# Sequence changes in a two-helix minibinder against a VapC-family toxin

The target is a type II toxin-antitoxin system VapC family toxin.

Target sequence: MTVLVDSWCWIEYFIDGKAAAAIEKYLNEGMVFISVINLAEVYKFAILNKSEADADKMVRWMLANSFVIPVDATIALNAAKFNAKQKLGLGDSLIYESAKAHKLKLVTGDPGFKGMRDVEYLGR

Starting binder, 63 residues: SLKKEIDQFEKQLAKKQKLLADLIKQSDDDPGDDEVKSHIKLARKSIAFTKKTIADLKRELAQ

In silico complex, binder last:
Amino acid sequence: MTVLVDSWCWIEYFIDGKAAAAIEKYLNEGMVFISVINLAEVYKFAILNKSEADADKMVRWMLANSFVIPVDATIALNAAKFNAKQKLGLGDSLIYESAKAHKLKLVTGDPGFKGMRDVEYLGR
Amino acid sequence: SLKKEIDQFEKQLAKKQKLLADLIKQSDDDPGDDEVKSHIKLARKSIAFTKKTIADLKRELAQ
């Protein structure tokens, strides 16, 4: 099972929230991808809510348990086009287009993605 | 502890190396699958990062 796991899921996993068991299953049973945008978002969350030391540990754990998709020019331009046409922000558009470029299902609980093609929504 | 972190990352390295081997076999069986080739490239980069992290932690432990 190959998926891109959004920042919402990583944060949910680290705080042992209700979706954590579902996310752990992906981590154990498949190939998990992330975007460099997801690294930035989790790091920022951890800086604001914990400490730089904790942020470093969380990102190190993410990198050890995933495969990182860089943002190349094609992803960047496709995300800009998507962002211009939709209410989804640029960061979320970069994540979505990264998943699309690699034919991955995006796993998230961020309501901005709810109902979108090739998204598995774990939120309410 | 550094030793516990090193052990965890070595387990993840072995897992990633197994996945890479499976991807290479898939690519050999279907050479036209560009998606598998792309995933191989990402896996190689991820393995390289994990190896570097382990090496850095081992050097830190030895100090």
């Amino acid at each position: 099972m190959t998926v891109l796991v959004d920042s919402w899921c990583w944060i949910e996993y680290f705080i042992d929230g209700k979706a954590a068991a579902a996310i752990e299953k992906y981590l154990n049973e498949g190939m998990v991808f992330i975007s460099v945008i997801n690294l930035a978002e989790v790091y920022k969350f951890a800086i604001l809510n914990k400490s730089e030391a904790d942020a470093d540990k969380m990102v190190r754990w993410m990198l050890a348990n995933s495969f990182v998709i860089p943002v190349d020019a094609t992803i960047a331009l496709n995300a800009a086009k998507f962002n211009a046409k939709q209410k989804l922000g640029l960061g979320d558009s970069l994540i979505y287009e990264s998943a699309k470029a690699h034919k991955l299902k995006l796993v998230t609980g961020d309501p901005g993605f709810k109902g979108m093609r090739d998204v598995e929504y774990l939120g309410r | 502890s550094l030793k516990k972190e090193i052990d965890q990352f070595e387990k993840q390295l072995a897992k990633k190396q197994k996945l890479l081997a499976d991807l290479i076999k898939q690519s050999d069986d279907d050479p036209g699958d560009d998606e598998v080739k792309s995933h191989i490239k990402l896996a190689r980069k991820s393995i390289a990062f994990t190896k570097k992290t382990i090496a850095d932690l081992k050097r830190e432990l030895a100090q």

Every structure and every outcome below is computed; nothing here has been measured.

## Lysine 16 to alanine

This mutant changes lysine 16, on the binder's first helix, to alanine. It ranks better than the starting design and becomes the incumbent. Lys16 hydrogen-bonds through its side chain to the backbone of the target's Leu63, Ala64 and Ser66, and lies against Ala64 and Phe67. Ala16 gives up those hydrogen bonds and sits against Met31 and Phe67. The binder also shifts on the target, bringing its Phe9 against Leu63 and its Gln12 within hydrogen-bonding reach of the Asn65 backbone. A likely reason is that a small, nonpolar side chain suits this greasy surface better than a long, charged one.

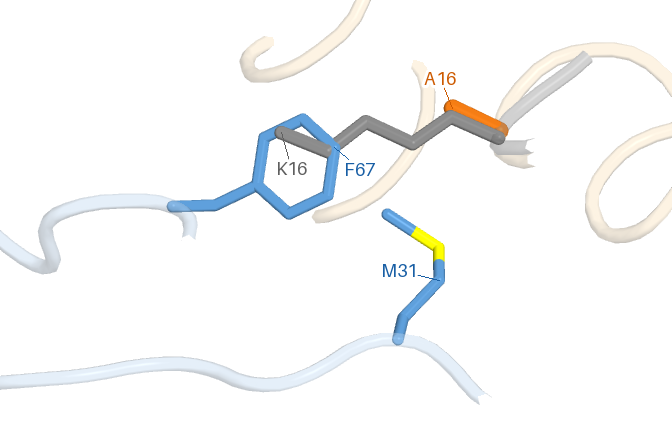
Lysine 16 to alanine, with the old side chain in gray, the new one in orange and the target's Met31 and Phe67 in blue. Each close-up shows one of several predicted models, with close polar atoms joined by dashes; a bond that most other predictions lack is treated as absent in the text.

## Histidine 39 to tyrosine

Here histidine 39, on the binder's second helix, becomes tyrosine. Predicted affinity decreases sharply, and the incumbent stays. In the incumbent, His39 rests against the target's Thr2 and Leu104 and hydrogen-bonds to the backbone of Lys103. The model cannot place the mutant with confidence, so there are no new contacts to compare. Tyrosine is larger than histidine, and the extra bulk may not fit this version of the interface.

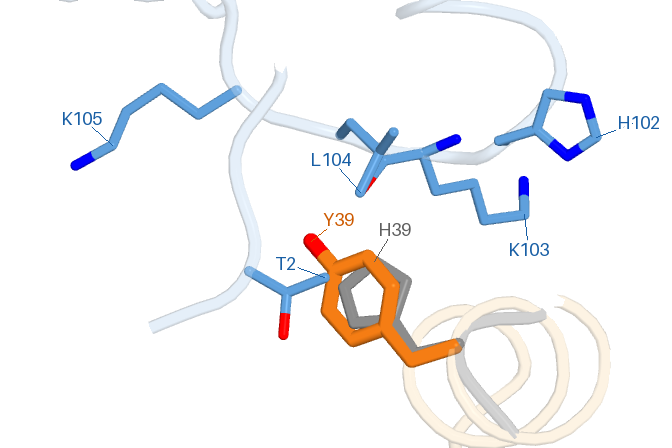
Histidine 39 to tyrosine, with the target's Thr2, His102, Lys103, Leu104 and Lys105.

## Phenylalanine 9 to histidine, glutamine 12 to glutamate, leucine 42 to valine

Three changes arrive together: phenylalanine 9 to histidine and glutamine 12 to glutamate on the first helix, and leucine 42 to valine on the second. Computed binding goes far down, and none of the three is kept. In the incumbent, Phe9 covers the target's Leu63 and Ala64. Gln12 lies against Ala64, Asn65 and Phe67 and hydrogen-bonds to the Asn65 backbone, while Leu42 meets Phe33, His102 and Leu104. No reliable pose emerges for the mutant. Taken together, the changes make the binder's face more polar and trim its bulk, which probably costs nonpolar contact, but the loss cannot be assigned to any one of them.

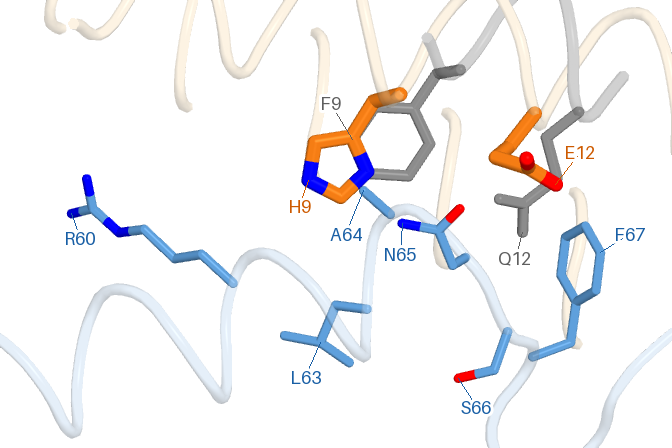
Glutamine 12 to glutamate and phenylalanine 9 to histidine, with the target's Arg60, Leu63, Ala64, Asn65, Ser66 and Phe67.

## Lysine 15 to alanine

Lysine 15, next to the alanine already accepted at 16, is changed to alanine as well. The mutant is predicted to bind far worse, so Lys15 remains. Its side chain hydrogen-bonds to the backbone of the target's Leu27, and alanine has no polar group with which to replace that bond. This is the simplest explanation for the drop, although the mutant's own pose is too uncertain to confirm it.

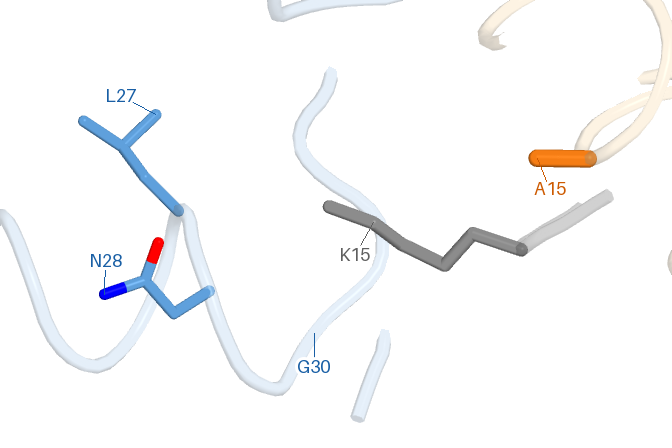
Lysine 15 to alanine, with the target's Leu27, Asn28 and Gly30.

## Alanine 43 to arginine

Alanine 43, on the second helix, becomes arginine. This mutant ranks far worse than the incumbent and is set aside. Ala43 is a small residue resting against the target's Met31. With arginine there, the prediction no longer settles on a trustworthy pose. A long, charged side chain probably has too little room, and too little polar company, where a methyl group fits.

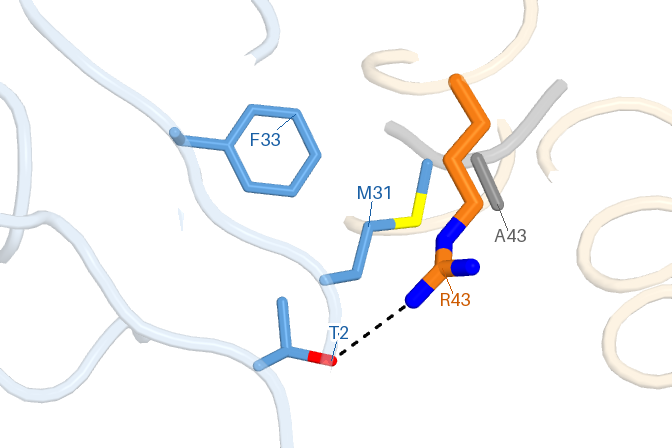
Alanine 43 to arginine, with the target's Thr2, Met31 and Phe33.

## Leucine 19 to lysine

Leucine 19, on the first helix, is exchanged for lysine. Predicted affinity increases by a large margin, and Lys19 is carried forward in the new incumbent. Leu19 touches the target's Gly30 and Met31; Lys19 keeps only the contact with Met31. These contacts do not explain so large a gain. Lysine's chain can still lie along a nonpolar neighbor while its charged end stays in water, which may be part of the answer.

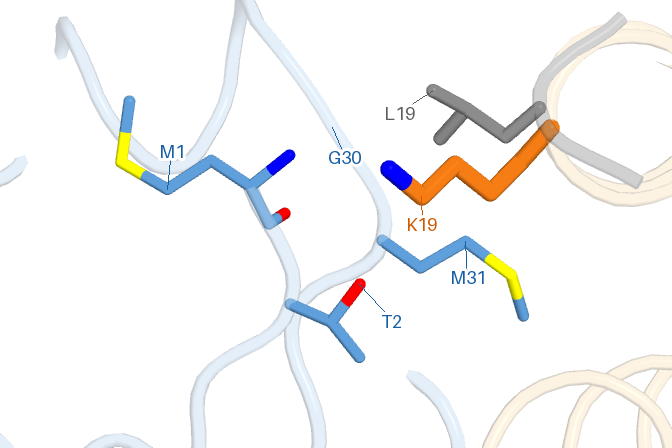
Leucine 19 to lysine, with the target's Met1, Thr2, Gly30 and Met31.

## Phenylalanine 9 to leucine, aspartate 22 to isoleucine, histidine 39 to tyrosine

This mutant combines phenylalanine 9 to leucine, aspartate 22 to isoleucine and, once more, histidine 39 to tyrosine. It is predicted to bind better, and all three changes enter the incumbent. Leu9 makes only light contact with the target's Arg60, Trp61 and Ala64, less than Phe9 makes with Leu63 and Ala64. Ile22 reaches Met31, where Asp22 has no lasting contact. Tyr39 keeps Thr2, Leu104 and a hydrogen bond to the His102 backbone, loses the one to Lys103, and adds Phe33.

The pose shifts too: the binder's Lys19 now hydrogen-bonds to the backbone of Leu27 and Gly30, and its Glu5 meets Lys57. New nonpolar contact at 22 and aromatic contact at 39 plausibly help, but the three changes are not separated. Tyr39 fails alone in an earlier incumbent, so its effect seems to depend on what surrounds it.

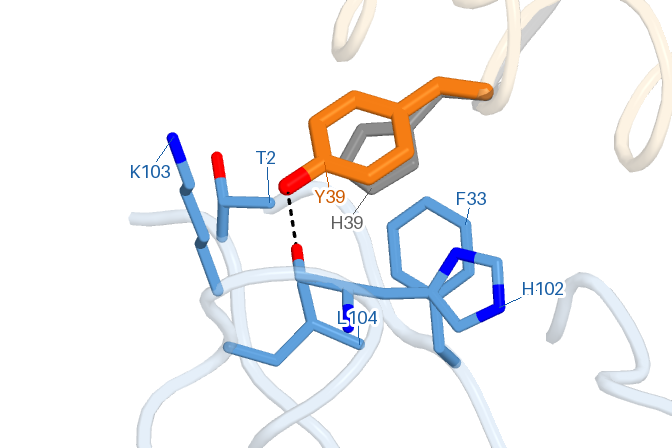
Histidine 39 to tyrosine, with the target's Thr2, Phe33, His102, Lys103 and Leu104.

## Glutamate 5 to leucine

Glutamate 5, near the start of the first helix, becomes leucine. Computed binding goes down steeply, and Glu5 stays. It forms a salt bridge with the target's Arg60 and also lies against Lys57. Leucine carries no charge to offer these two positive residues, which probably accounts for the loss. No dependable pose is available for the mutant.

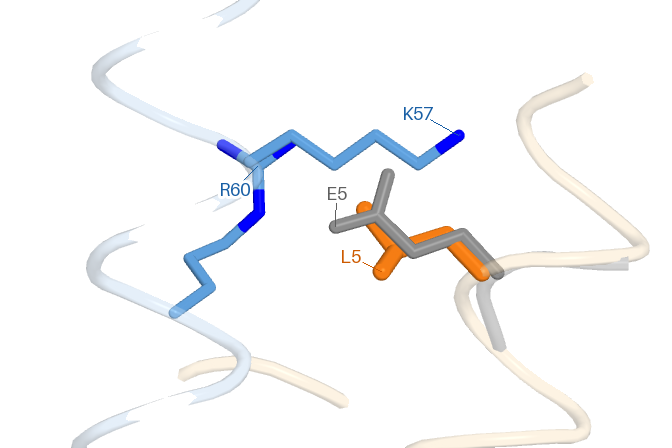
Glutamate 5 to leucine, with the target's Lys57 and Arg60.

## Leucine 9 to aspartate, lysine 19 to arginine, alanine 43 to glutamate

The next mutant carries leucine 9 to aspartate, lysine 19 to arginine and alanine 43 to glutamate. It ranks far below the incumbent, which is unchanged. Leu9 contributes only slight contact near the target's Arg60, Trp61 and Ala64. Lys19 holds the backbone of Leu27 and Gly30 and lies along Met31, and Ala43 sits against Phe67. The mutant has no confident placement. Putting a charge beside Phe67 is a plausible source of trouble, yet the combination does not show which change does the harm.

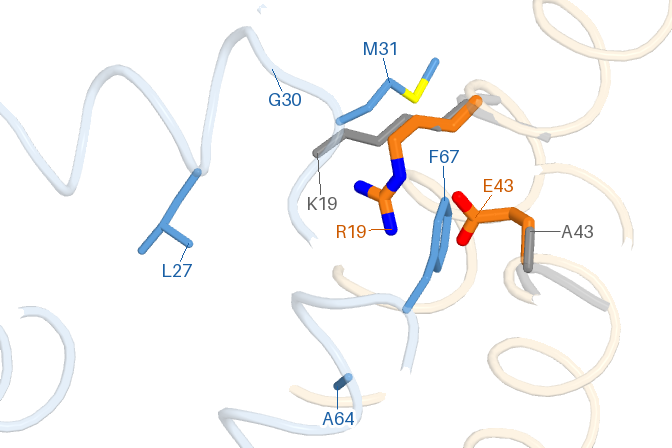
Lysine 19 to arginine and alanine 43 to glutamate, with the target's Leu27, Gly30, Met31, Ala64 and Phe67.

## Lysine 19 to glutamine

Lysine 19 is now changed to glutamine by itself. Predicted affinity falls by a large margin, and the lysine is retained. Gln19 keeps the hydrogen bond to the backbone of the target's Gly30 and the contact with Met31, and it gains Phe67, but it loses the bond to Leu27. Elsewhere, the binder's Ile22 comes away from Met31 and its Ser46 loses a hydrogen bond to the Val68 backbone, while Lys15 picks up bonds to the backbone of Leu27 and Asn28. Glutamine is shorter than lysine and uncharged, and either difference may matter here.

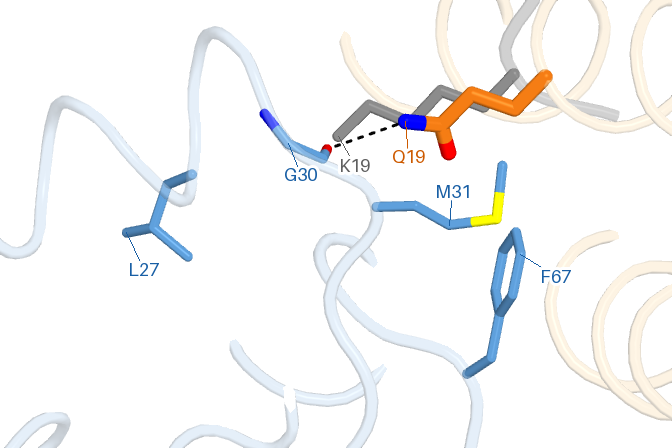
Lysine 19 to glutamine, with the target's Leu27, Gly30, Met31 and Phe67.

## Alanine 43 to arginine, in the newer incumbent

Alanine 43 to arginine returns, this time in a background with Lys19, Leu9, Ile22 and Tyr39. Once again the mutant is predicted to bind far worse, and Ala43 is kept. In this incumbent Ala43 rests against the target's Phe67 rather than Met31. Both neighbors are nonpolar, so the same inference holds: arginine is probably too large and too polar for the site. The mutant's pose is again unreliable.

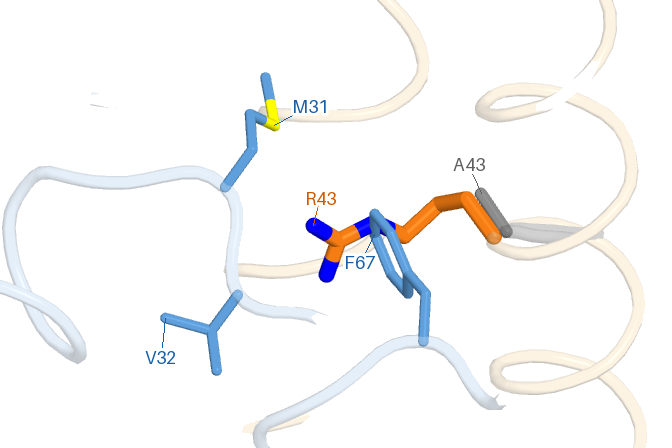
Alanine 43 to arginine, with the target's Met31, Val32 and Phe67.

## Threonine 50 to valine

Threonine 50, on the second helix, becomes valine. The mutant ranks better and is the new incumbent. Both side chains lie against the target's Ala64, and the binder's Gln12 additionally gains contact with Trp61. Valine is close to threonine in size but lacks the hydroxyl, so the improvement probably reflects a better match to a nonpolar neighbor.

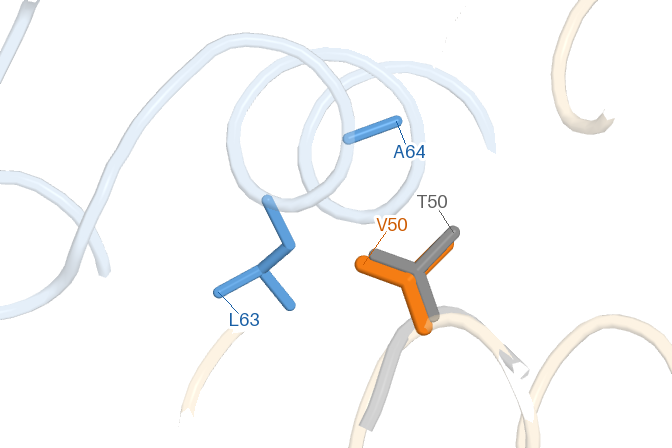
Threonine 50 to valine, with the target's Leu63 and Ala64.

## Glutamate 35 to threonine

Glutamate 35, at the start of the second helix, is changed to threonine. Computed binding stays about the same, and the incumbent stands. Both residues lie against the target's Lys103. Farther away, the binder's Ala16 gains Phe67 and its Ile22 loses Met31. The negative charge of Glu35 seems to add little, even with a lysine close by.

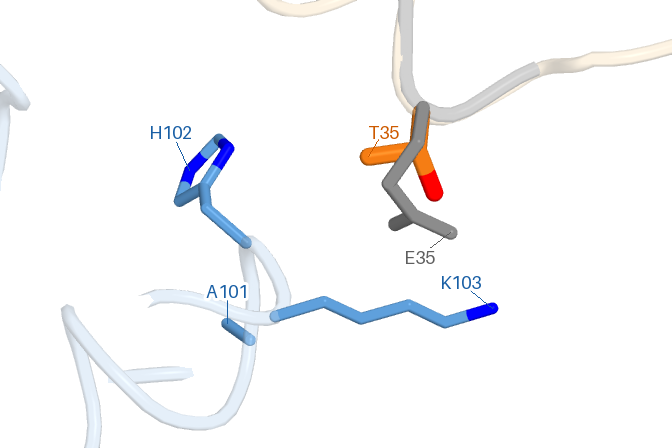
Glutamate 35 to threonine, with the target's Ala101, His102 and Lys103.

## Glutamate 5 to tyrosine

Glutamate 5 is tested again, now as tyrosine. This mutant is predicted to bind far worse, and the glutamate remains. Tyr5 still meets the target's Lys57 and Arg60, and even hydrogen-bonds to the Lys57 backbone, but the salt bridge to Arg60 is gone. The binder's Leu57 also loses its contact with Arg60. Contact alone evidently does not make up for the missing negative charge.

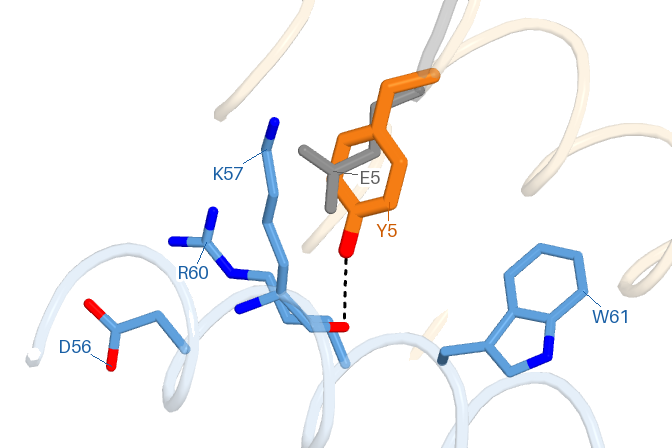
Glutamate 5 to tyrosine, with the target's Asp56, Lys57, Arg60 and Trp61.

## Glutamate 35 to alanine

Position 35 is revisited with glutamate to alanine. Predicted affinity is essentially unchanged, and Glu35 stays in the incumbent. Ala35 makes only faint contact with the target's His102 and Lys103. Losing most of the side chain costs nothing noticeable, which suggests that this position carries little of the predicted binding.

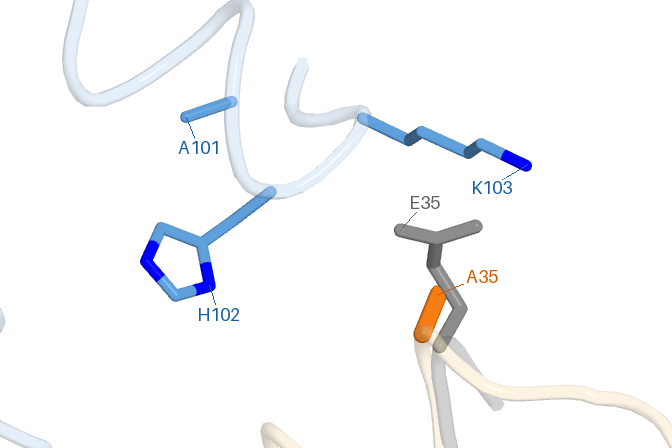
Glutamate 35 to alanine, with the target's Ala101, His102 and Lys103.

## Glutamine 8 to glutamate, isoleucine 40 to valine, arginine 44 to lysine

The last mutant joins glutamine 8 to glutamate, isoleucine 40 to valine and arginine 44 to lysine. It ranks level with the incumbent, and none of the changes is adopted. Glu8 hydrogen-bonds to the target's Trp61, which Gln8 only grazes, but the binder's Gln12 loses its own contact with Trp61. Positions 40 and 44 have no lasting contact before or after, so their mild substitutions would be expected to matter little.

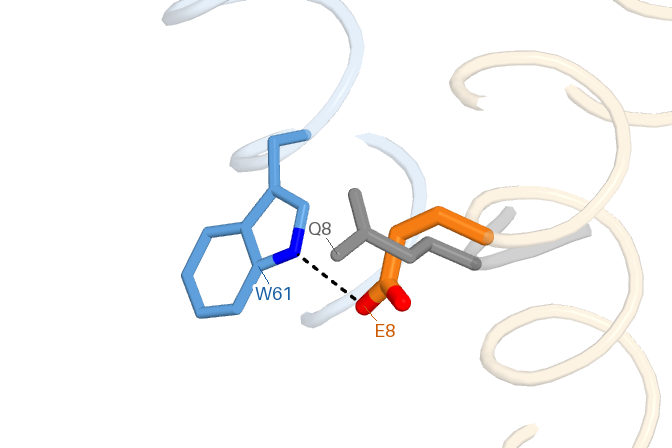
Glutamine 8 to glutamate, with the target's Trp61.

## The overall best design

The best design is the threonine 50 to valine mutant. It carries six changes from the start: Leu9, Ala16, Lys19, Ile22, Tyr39 and Val50. It is predicted to bind far better than the starting design, with a confident modelled interface.

Final binder: SLKKEIDQLEKQLAKAQKKLAILIKQSDDDPGDDEVKSYIKLARKSIAFVKKTIADLKRELAQ

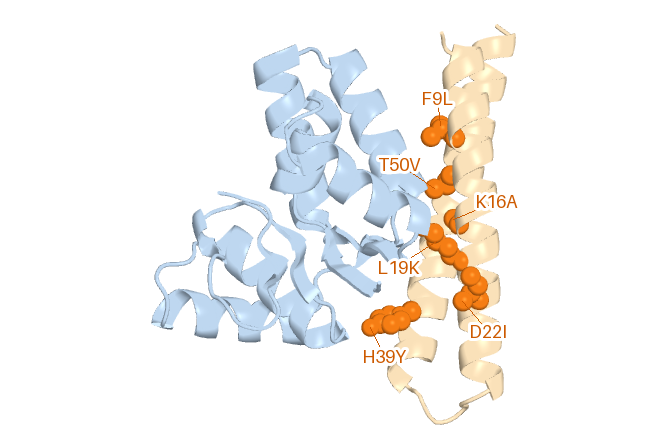
The whole final complex, with the target in pale blue, the binder in pale orange and the side chains that differ from the start as orange spheres.

## What this target wants from a binder

The predictions favor a negative charge at position 5, facing the target's Arg60 and Lys57; neither leucine nor tyrosine replaces it. They favor lysine at 15 and 19, near the loop around Leu27, Asn28 and Gly30. Alanine fails at 15, and both leucine and glutamine rank far below lysine at 19. Arginine at 19 is untested on its own.

Around the target's Met31, Ala64 and Phe67, small or nonpolar side chains do best: alanine at 16 and valine at 50. Position 43 should stay small, since arginine fails there twice; glutamate fails too, though only in company with other changes.

Tyrosine at 39, beside Thr2, Phe33 and Leu104, is favored only alongside Leu9 and Ile22, in a background that already has Lys19. The separate shares of those three changes remain unknown. Phe9, Gln12 and Leu42 were altered together with a large loss, so caution is reasonable at 12 and 42, without a firm rule.

Position 35 tolerates glutamate, threonine or alanine, and the mild changes at 8, 40 and 44 are neutral as a group. What the predictions advise against is removing the charges at 5, 15 and 19, or forcing bulk and charge into position 43.